Target, a Bet v I/Major latex protein domain-containing protein from Myrtales: MGLEGKLEFEVEIQSSADEFYNIWRNHMYHLPNASSDAVQSVQLHEGEWHSEDAVKLWTYTVEGKTLTVKERIEVDDANKVLIFNIIGGDLLEEFKTFKAIVKMIAKSDGRGSLAKWTLEYEKLHEGVADPTACKDLEIKLTKDTDAHIINNA

Starting binder, a 64-residue minibinder: SLREEIIRMPRNLLSVFEEFLKDIEEMIKEGSDPNKVLFEIRGFSQQFKQQLKIIEEAVEKLLQ

Folding the sequences together gives this model.
Amino acid sequence: MGLEGKLEFEVEIQSSADEFYNIWRNHMYHLPNASSDAVQSVQLHEGEWHSEDAVKLWTYTVEGKTLTVKERIEVDDANKVLIFNIIGGDLLEEFKTFKAIVKMIAKSDGRGSLAKWTLEYEKLHEGVADPTACKDLEIKLTKDTDAHIINNA
Amino acid sequence: SLREEIIRMPRNLLSVFEEFLKDIEEMIKEGSDPNKVLFEIRGFSQQFKQQLKIIEEAVEKLLQ
């Protein structure tokens, strides 16, 4: 087993691809409200909020433990793709590299959308487990974001 | 350093608030649904309060 790995998963949601994408692309300050038990804050650490050179500091809870990560995003607005590059914080104590990728796909029948997630990573050593806790968190955040959009629309 | 990071926090928060206000102005000018505008305002208001608390806690660490 190599140190590089990938987890791919999909979450079906009721909100549109545009609505979900806009939250995660431009308005991540909704996440602590949408998923208050999991996300305590998303702060601007460096740069400008909407720019790709921005560094955002996440404070979040996984399995009862509060963690932080610093991320810088890459965007492809035309295809509704966001790449979250982890550049600091707790994840890098176990992973040499870590990125999360979401692509929002409108469903052809007009009923909601699909969030396609990919976690790409390199472990620091063979004793590091696959990041299933991160996968579970992304699934939860996706569903909570969807519920937040639907319930407050 | 910790002190240098704390010094940047208020400035960074003001920058996000400015971006938020620009977004709200654009939404209103474009005739966005009032419920969507309220959704954004309510989300940001809570986050702003939380970020102020994080700054307070960071400054308190300098006293310890």

The site combined helical residues of the target (Y29, H30, P32, H148), strand residues (S41 to H45) and loop residues (H27, W49, H50). The binder's first helix lay along target L44, H45 and W49, while its second crossed target H30, Y29 and V42. All structures and outcomes here came from computation, and no affinity was measured. Each round mutated the parent, the best design up to that point.

The first round made R8V/S15H, and the variant was predicted to bind about as tightly as the parent, which was retained. Both positions were peripheral. Valine grazed target H45 much as arginine had, and histidine gave up the serine's faint contact with target L44 and E48.

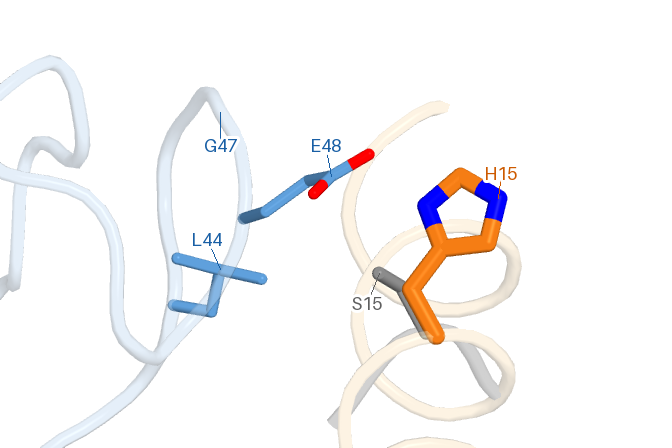
S15H near target L44 and E48, with the old side chain gray, the new one orange and the target's residues blue. Each close-up shows one of several predicted models, with close polar atoms joined by dashes; the text counts only contacts that most of the models share.

For N12F, the result was a loss in predicted binding. The asparagine had hydrogen-bonded to the backbone of target L44 and H45, and the variant could not be placed reliably. A phenyl ring cannot make those bonds and may also have been too bulky.

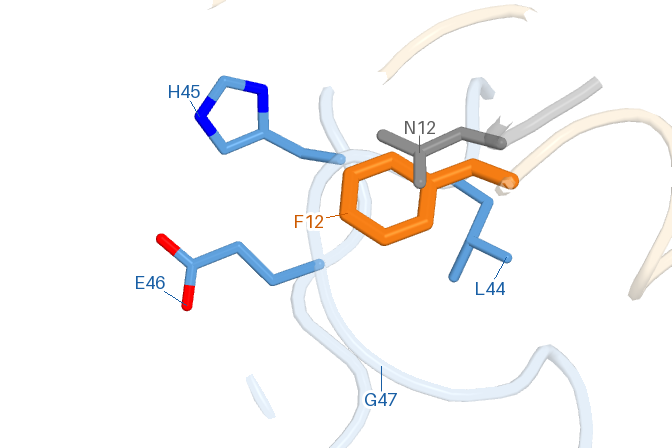
N12F beside target L44 and H45.

With E19I/D23E applied, modelled binding was enhanced, and this became the parent. Isoleucine kept the glutamate's contacts with target W49 and H50 and added Y29. At binder position 23, aspartate had rested against target H27, whereas glutamate, one methylene longer, hydrogen-bonded to target Y29 and H30. Either added packing or added reach could have helped.

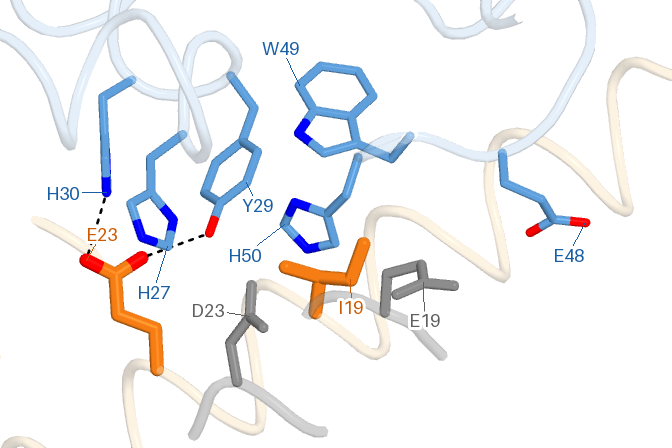
E19I/D23E among target H27, Y29, H30, W49 and H50.

Once K36M/F39W/Q47V/I54V was introduced, the predicted interaction weakened sharply, leaving no dependable model of the complex. Binder K36 and Q47 had hydrogen-bonded to the backbone of target A153 and Y29, respectively, which their apolar replacements could not do. Tryptophan may have crowded target N33, H148 and N152, and valine shortened the side chain facing target Q43.

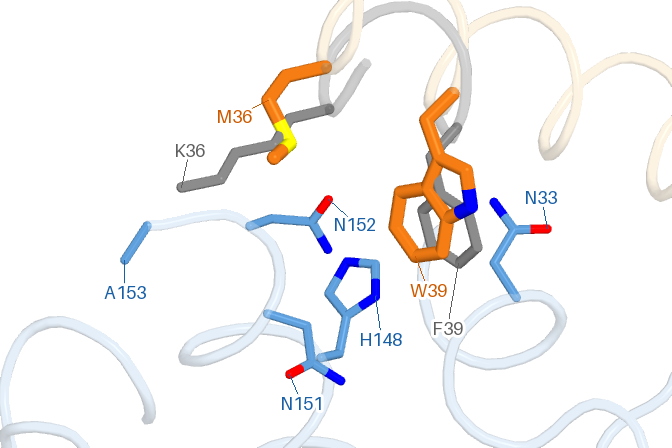
F39W and K36M near target N33, H148, N152 and A153.

The R8I/V16A/Q46Y variant was predicted to bind far less tightly, and its placement was uncertain. In this parent, binder R8 hydrogen-bonded to the backbone of target H45, V16 lay against target Y29, L44 and W49, and Q46 had no lasting partner. The round could not show which change mattered.

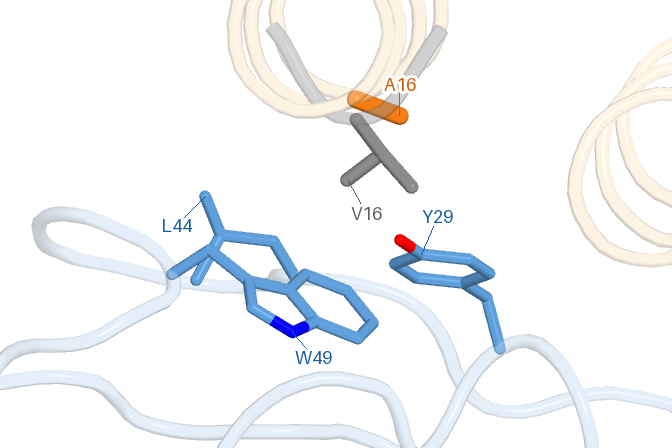
V16A facing target Y29, L44 and W49.

L14A/I19E/Q46Y/Q47N brought a large computed gain and was carried forward. Tyrosine gave the previously idle binder position 46 contacts with target P32 and N33, and aromatic rings often sit well against proline. Asparagine 47 exchanged the glutamine's bond to the backbone of target Y29 for one to V42, while touching Y29 and P32. The restored binder E19 only brushed target H50, and position 14 stayed clear of the target. The second-helix changes offered the likeliest explanation, though neither was isolated.

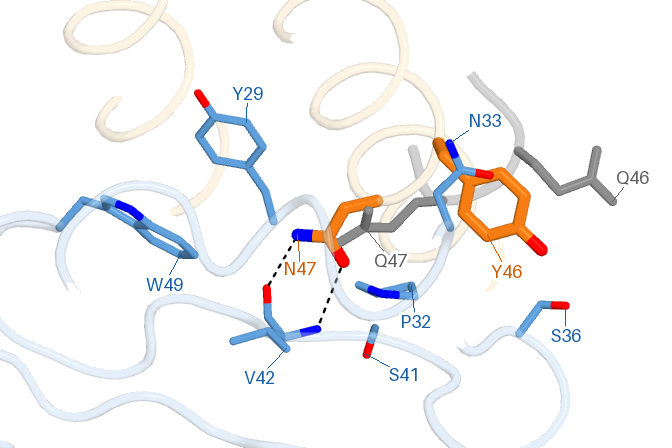
Q47N and Q46Y near target Y29, P32, N33 and V42.

With F44L/N47L, expected binding was greatly reduced, and no trustworthy complex emerged. Binder F44 had rested on target Y29, so the pair removed an aromatic contact along with the asparagine's bond to target V42. Greater hydrophobicity at position 47 apparently offered no compensation.

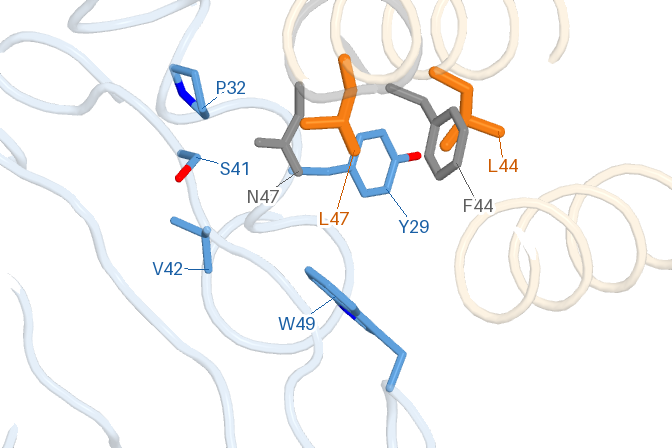
N47L and F44L beside target Y29, P32 and V42.

When V16A was introduced alone, the modelled interaction strengthened, giving a new parent. Alanine kept the valine's contact with target L44 but lost W49, while binder N12 gained packing against target H45, and binder E19 against E48 and W49. The smaller residue may have let the helix settle better. The earlier R8I/V16A/Q46Y loss therefore probably reflected R8I or the different background.

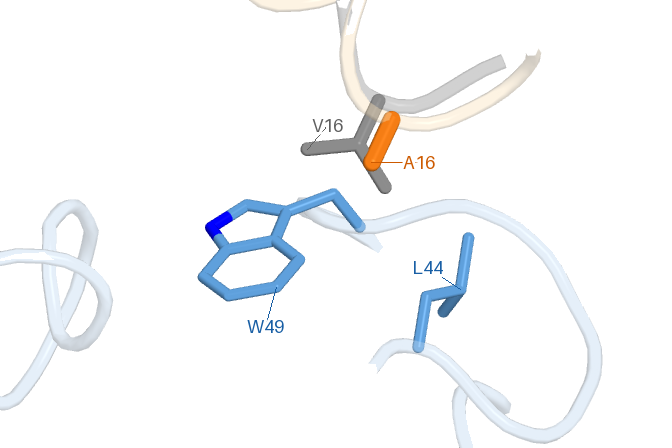
V16A next to target L44 and W49.

The L13A/Q50N/Q51T variant was predicted to bind more tightly and replaced the parent. Asparagine preserved the glutamine's hydrogen bond to the backbone of target Q40, threonine stayed against target Q43, and position 13 remained outside the interface. Elsewhere, binder E5 formed a salt bridge with target K70 and Y46 reached target S36, although N12 lost its bond to target L44. The benefit may have been indirect.

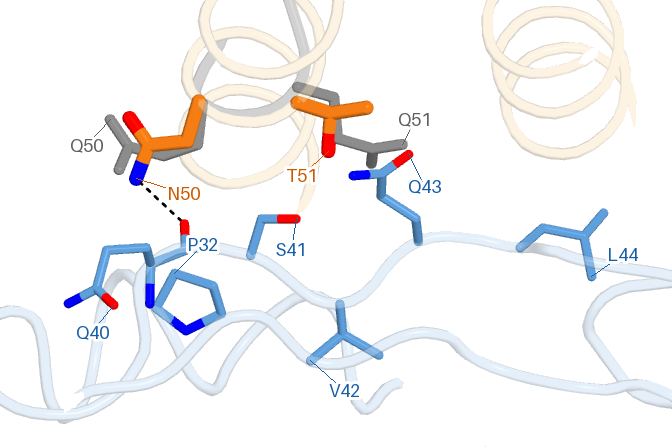
Q51T and Q50N near target Q40 and Q43.

For N12S/F20Q/E23A, the computed result was a large loss, with no reliable binding geometry. The mutations shortened binder N12, which had bonded to the backbone of target H45, removed the ring lying on target Y29, and eliminated the carboxylate bonded to target H27 and H50. The first helix plausibly lost too much support at once.

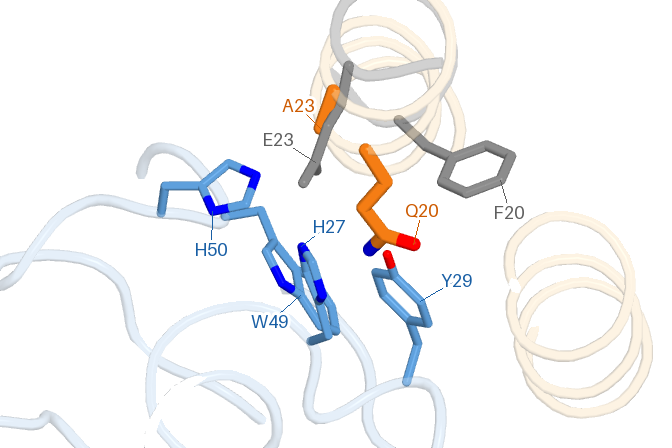
F20Q and E23A, laid onto the parent's pose, near target H27, Y29 and H50.

With E5L/E23Y/E40H/T51H, predicted binding fell steeply. Leucine forfeited the salt bridge to target K70, and tyrosine touched target H27 without the glutamate's hydrogen bonds. Binder E40 had bonded to target H27, Y29 and H30, but histidine kept only the bond to H30. A new bond from binder H51 to target S41 did not rescue the variant, suggesting that the carboxylates mattered collectively.

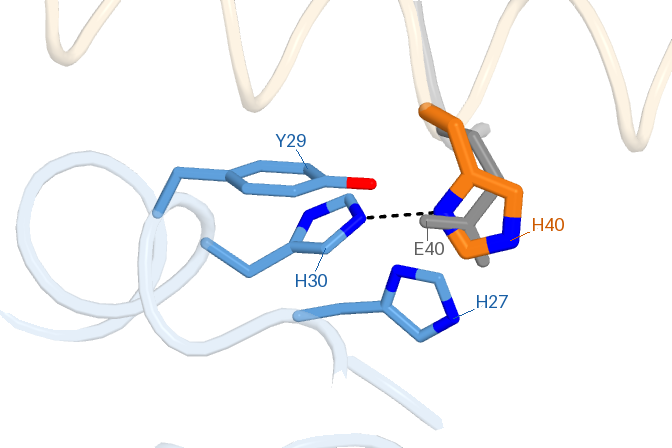
E40H facing target H27, Y29 and H30.

After G43S, the modelled interaction persisted essentially unaltered, and the parent stayed. Glycine had scarcely met the target, whereas serine hydrogen-bonded to target H30, N33 and H148. Binder N12 and E40 lost some packing, which, together with the cost of desolvating a hydroxyl, may have cancelled the benefit.

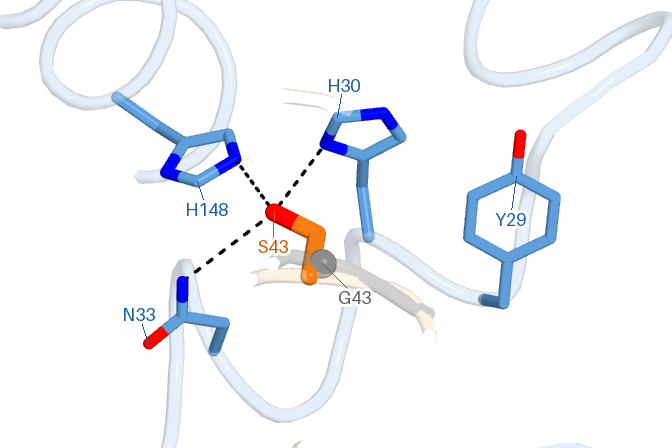
G43S among target H30, N33 and H148.

The N47F/I54Y variant was predicted to bind much less tightly. Phenylalanine met target W49, abandoning the asparagine's contacts with Y29, P32 and V42. Tyrosine lay against target Q43 and L57, where isoleucine had touched T59. Binder E40 and Y46 also lost packing, as though the larger rings had displaced the second helix.

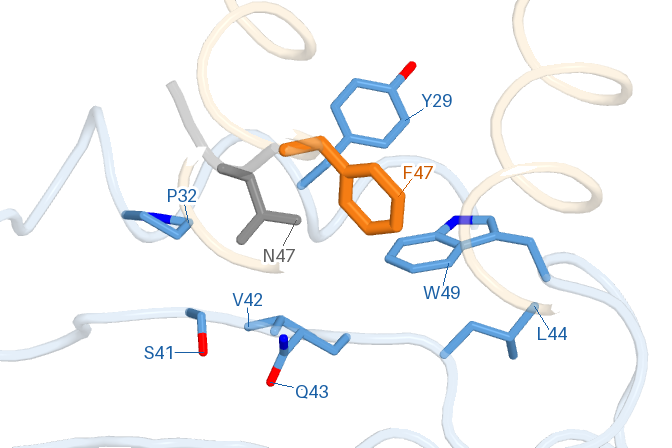
N47F near target Y29, P32, V42 and W49.

E23D/N47S likewise produced a large predicted loss. Aspartate kept the bond to target H50 but lost H27, and serine still touched target Y29 and P32 but no longer bonded to V42. Both replacements preserved polarity, so inadequate reach seemed the likely problem.

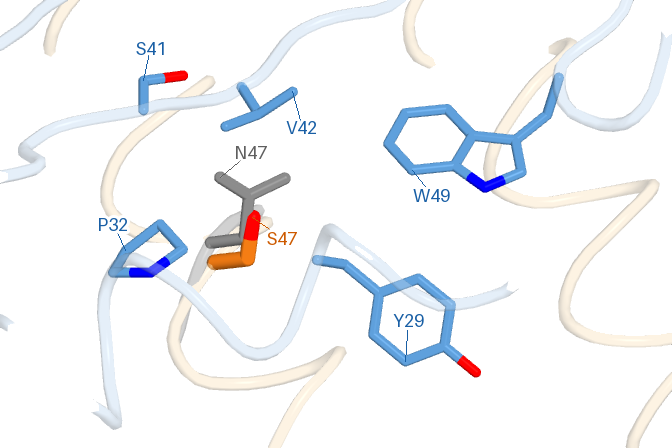
N47S beside target Y29, P32 and V42.

With E5S/S15A/N47F, expected binding was strongly reduced. Serine lost target H45 and the K70 salt bridge, while alanine surrendered only a marginal contact with target L44. Phenylalanine touched target Y29, Q43 and W49, but again could not supply the bond to V42.

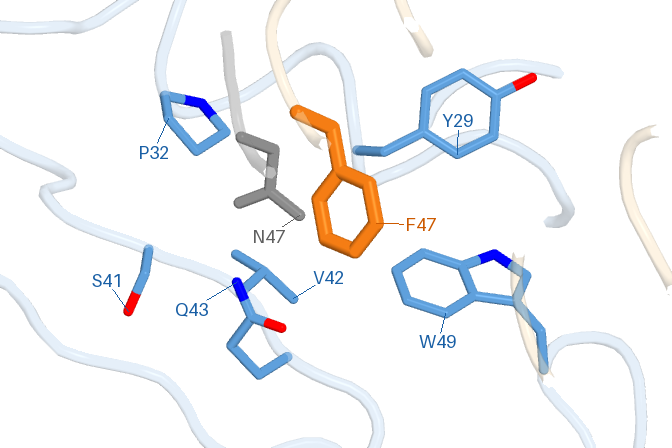
N47F among target Y29, V42, Q43 and W49.

Once E19V was introduced, the computed interaction remained about as strong, and the parent was kept. Glutamate had lain against target W49 and bonded to its backbone, but it sat near the like-charged target E48. Valine only skimmed target W49 and H50, perhaps trading useful contact for relief from repulsion.

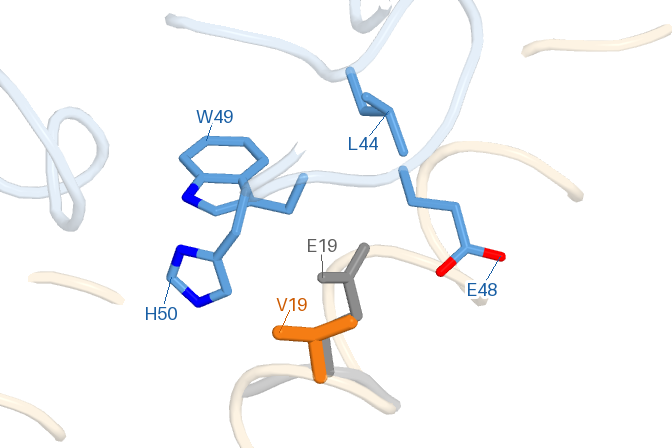
E19V near target E48, W49 and H50.

The E19Q/G43R variant was predicted to bind far less tightly and could not be positioned with confidence. Glutamine was a conservative change where even valine had been tolerated. Suspicion therefore fell on arginine, which probably could not fit where glycine faced target Y29, H30 and N33.

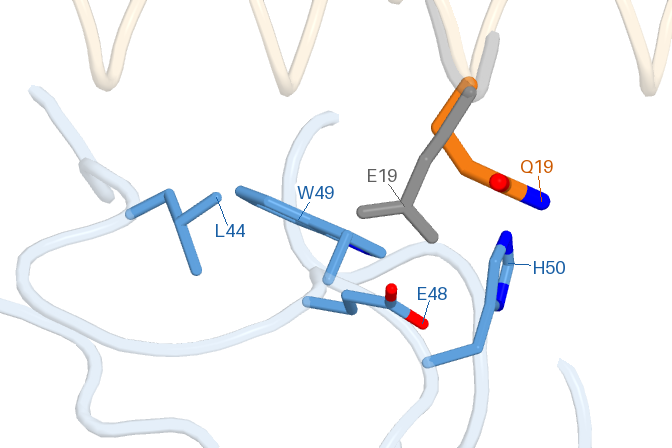
E19Q, laid onto the parent's pose, near target E48, W49 and H50.

The best design overall was the one from round nine, predicted to bind far better than the start. It carried L13A/L14A/V16A/D23E/Q46Y/Q47N/Q50N/Q51T.

Final binder: SLREEIIRMPRNAASAFEEFLKEIEEMIKEGSDPNKVLFEIRGFSYNFKNTLKIIEEAVEKLLQ

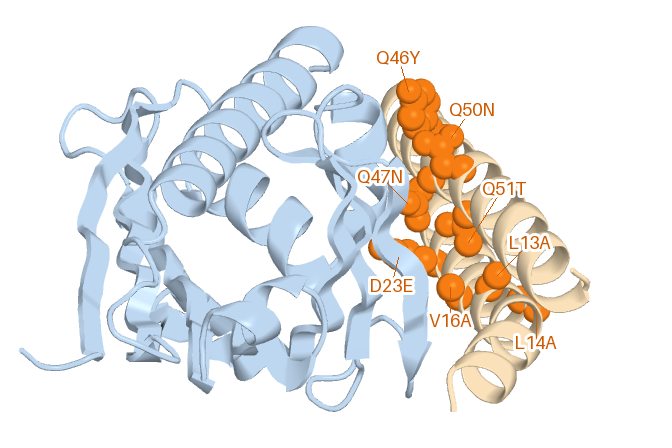
The whole final complex, with the target pale blue, the binder pale orange and side chains that differ from the start as orange spheres.

Against this target, the predictions favored asparagines at binder positions 12 and 47, bonding to the backbone of target H45 and V42. They favored glutamates at 23 and 40 among target H27, H30 and H50, with another at 5 near target K70. Aromatic residues supplied the packing: binder F20 and F44 on target Y29, F39 against target H30 and H148, and Y46 on target P32. Binder position 16 did better with alanine than valine, 43 accepted glycine or serine, and 19 accepted glutamate or valine.

The changes to avoid were an aromatic ring at binder position 12, apolar or shorter residues at 47, loss of the glutamates facing the histidines, and probably bulk at 43. Most of these preferences were inferred from combined mutations, with only those at 12, 16, 19 and 43 tested singly. Throughout, predicted binding seemed to depend more on side chains of suitable length and chemistry than on simply adding contacts.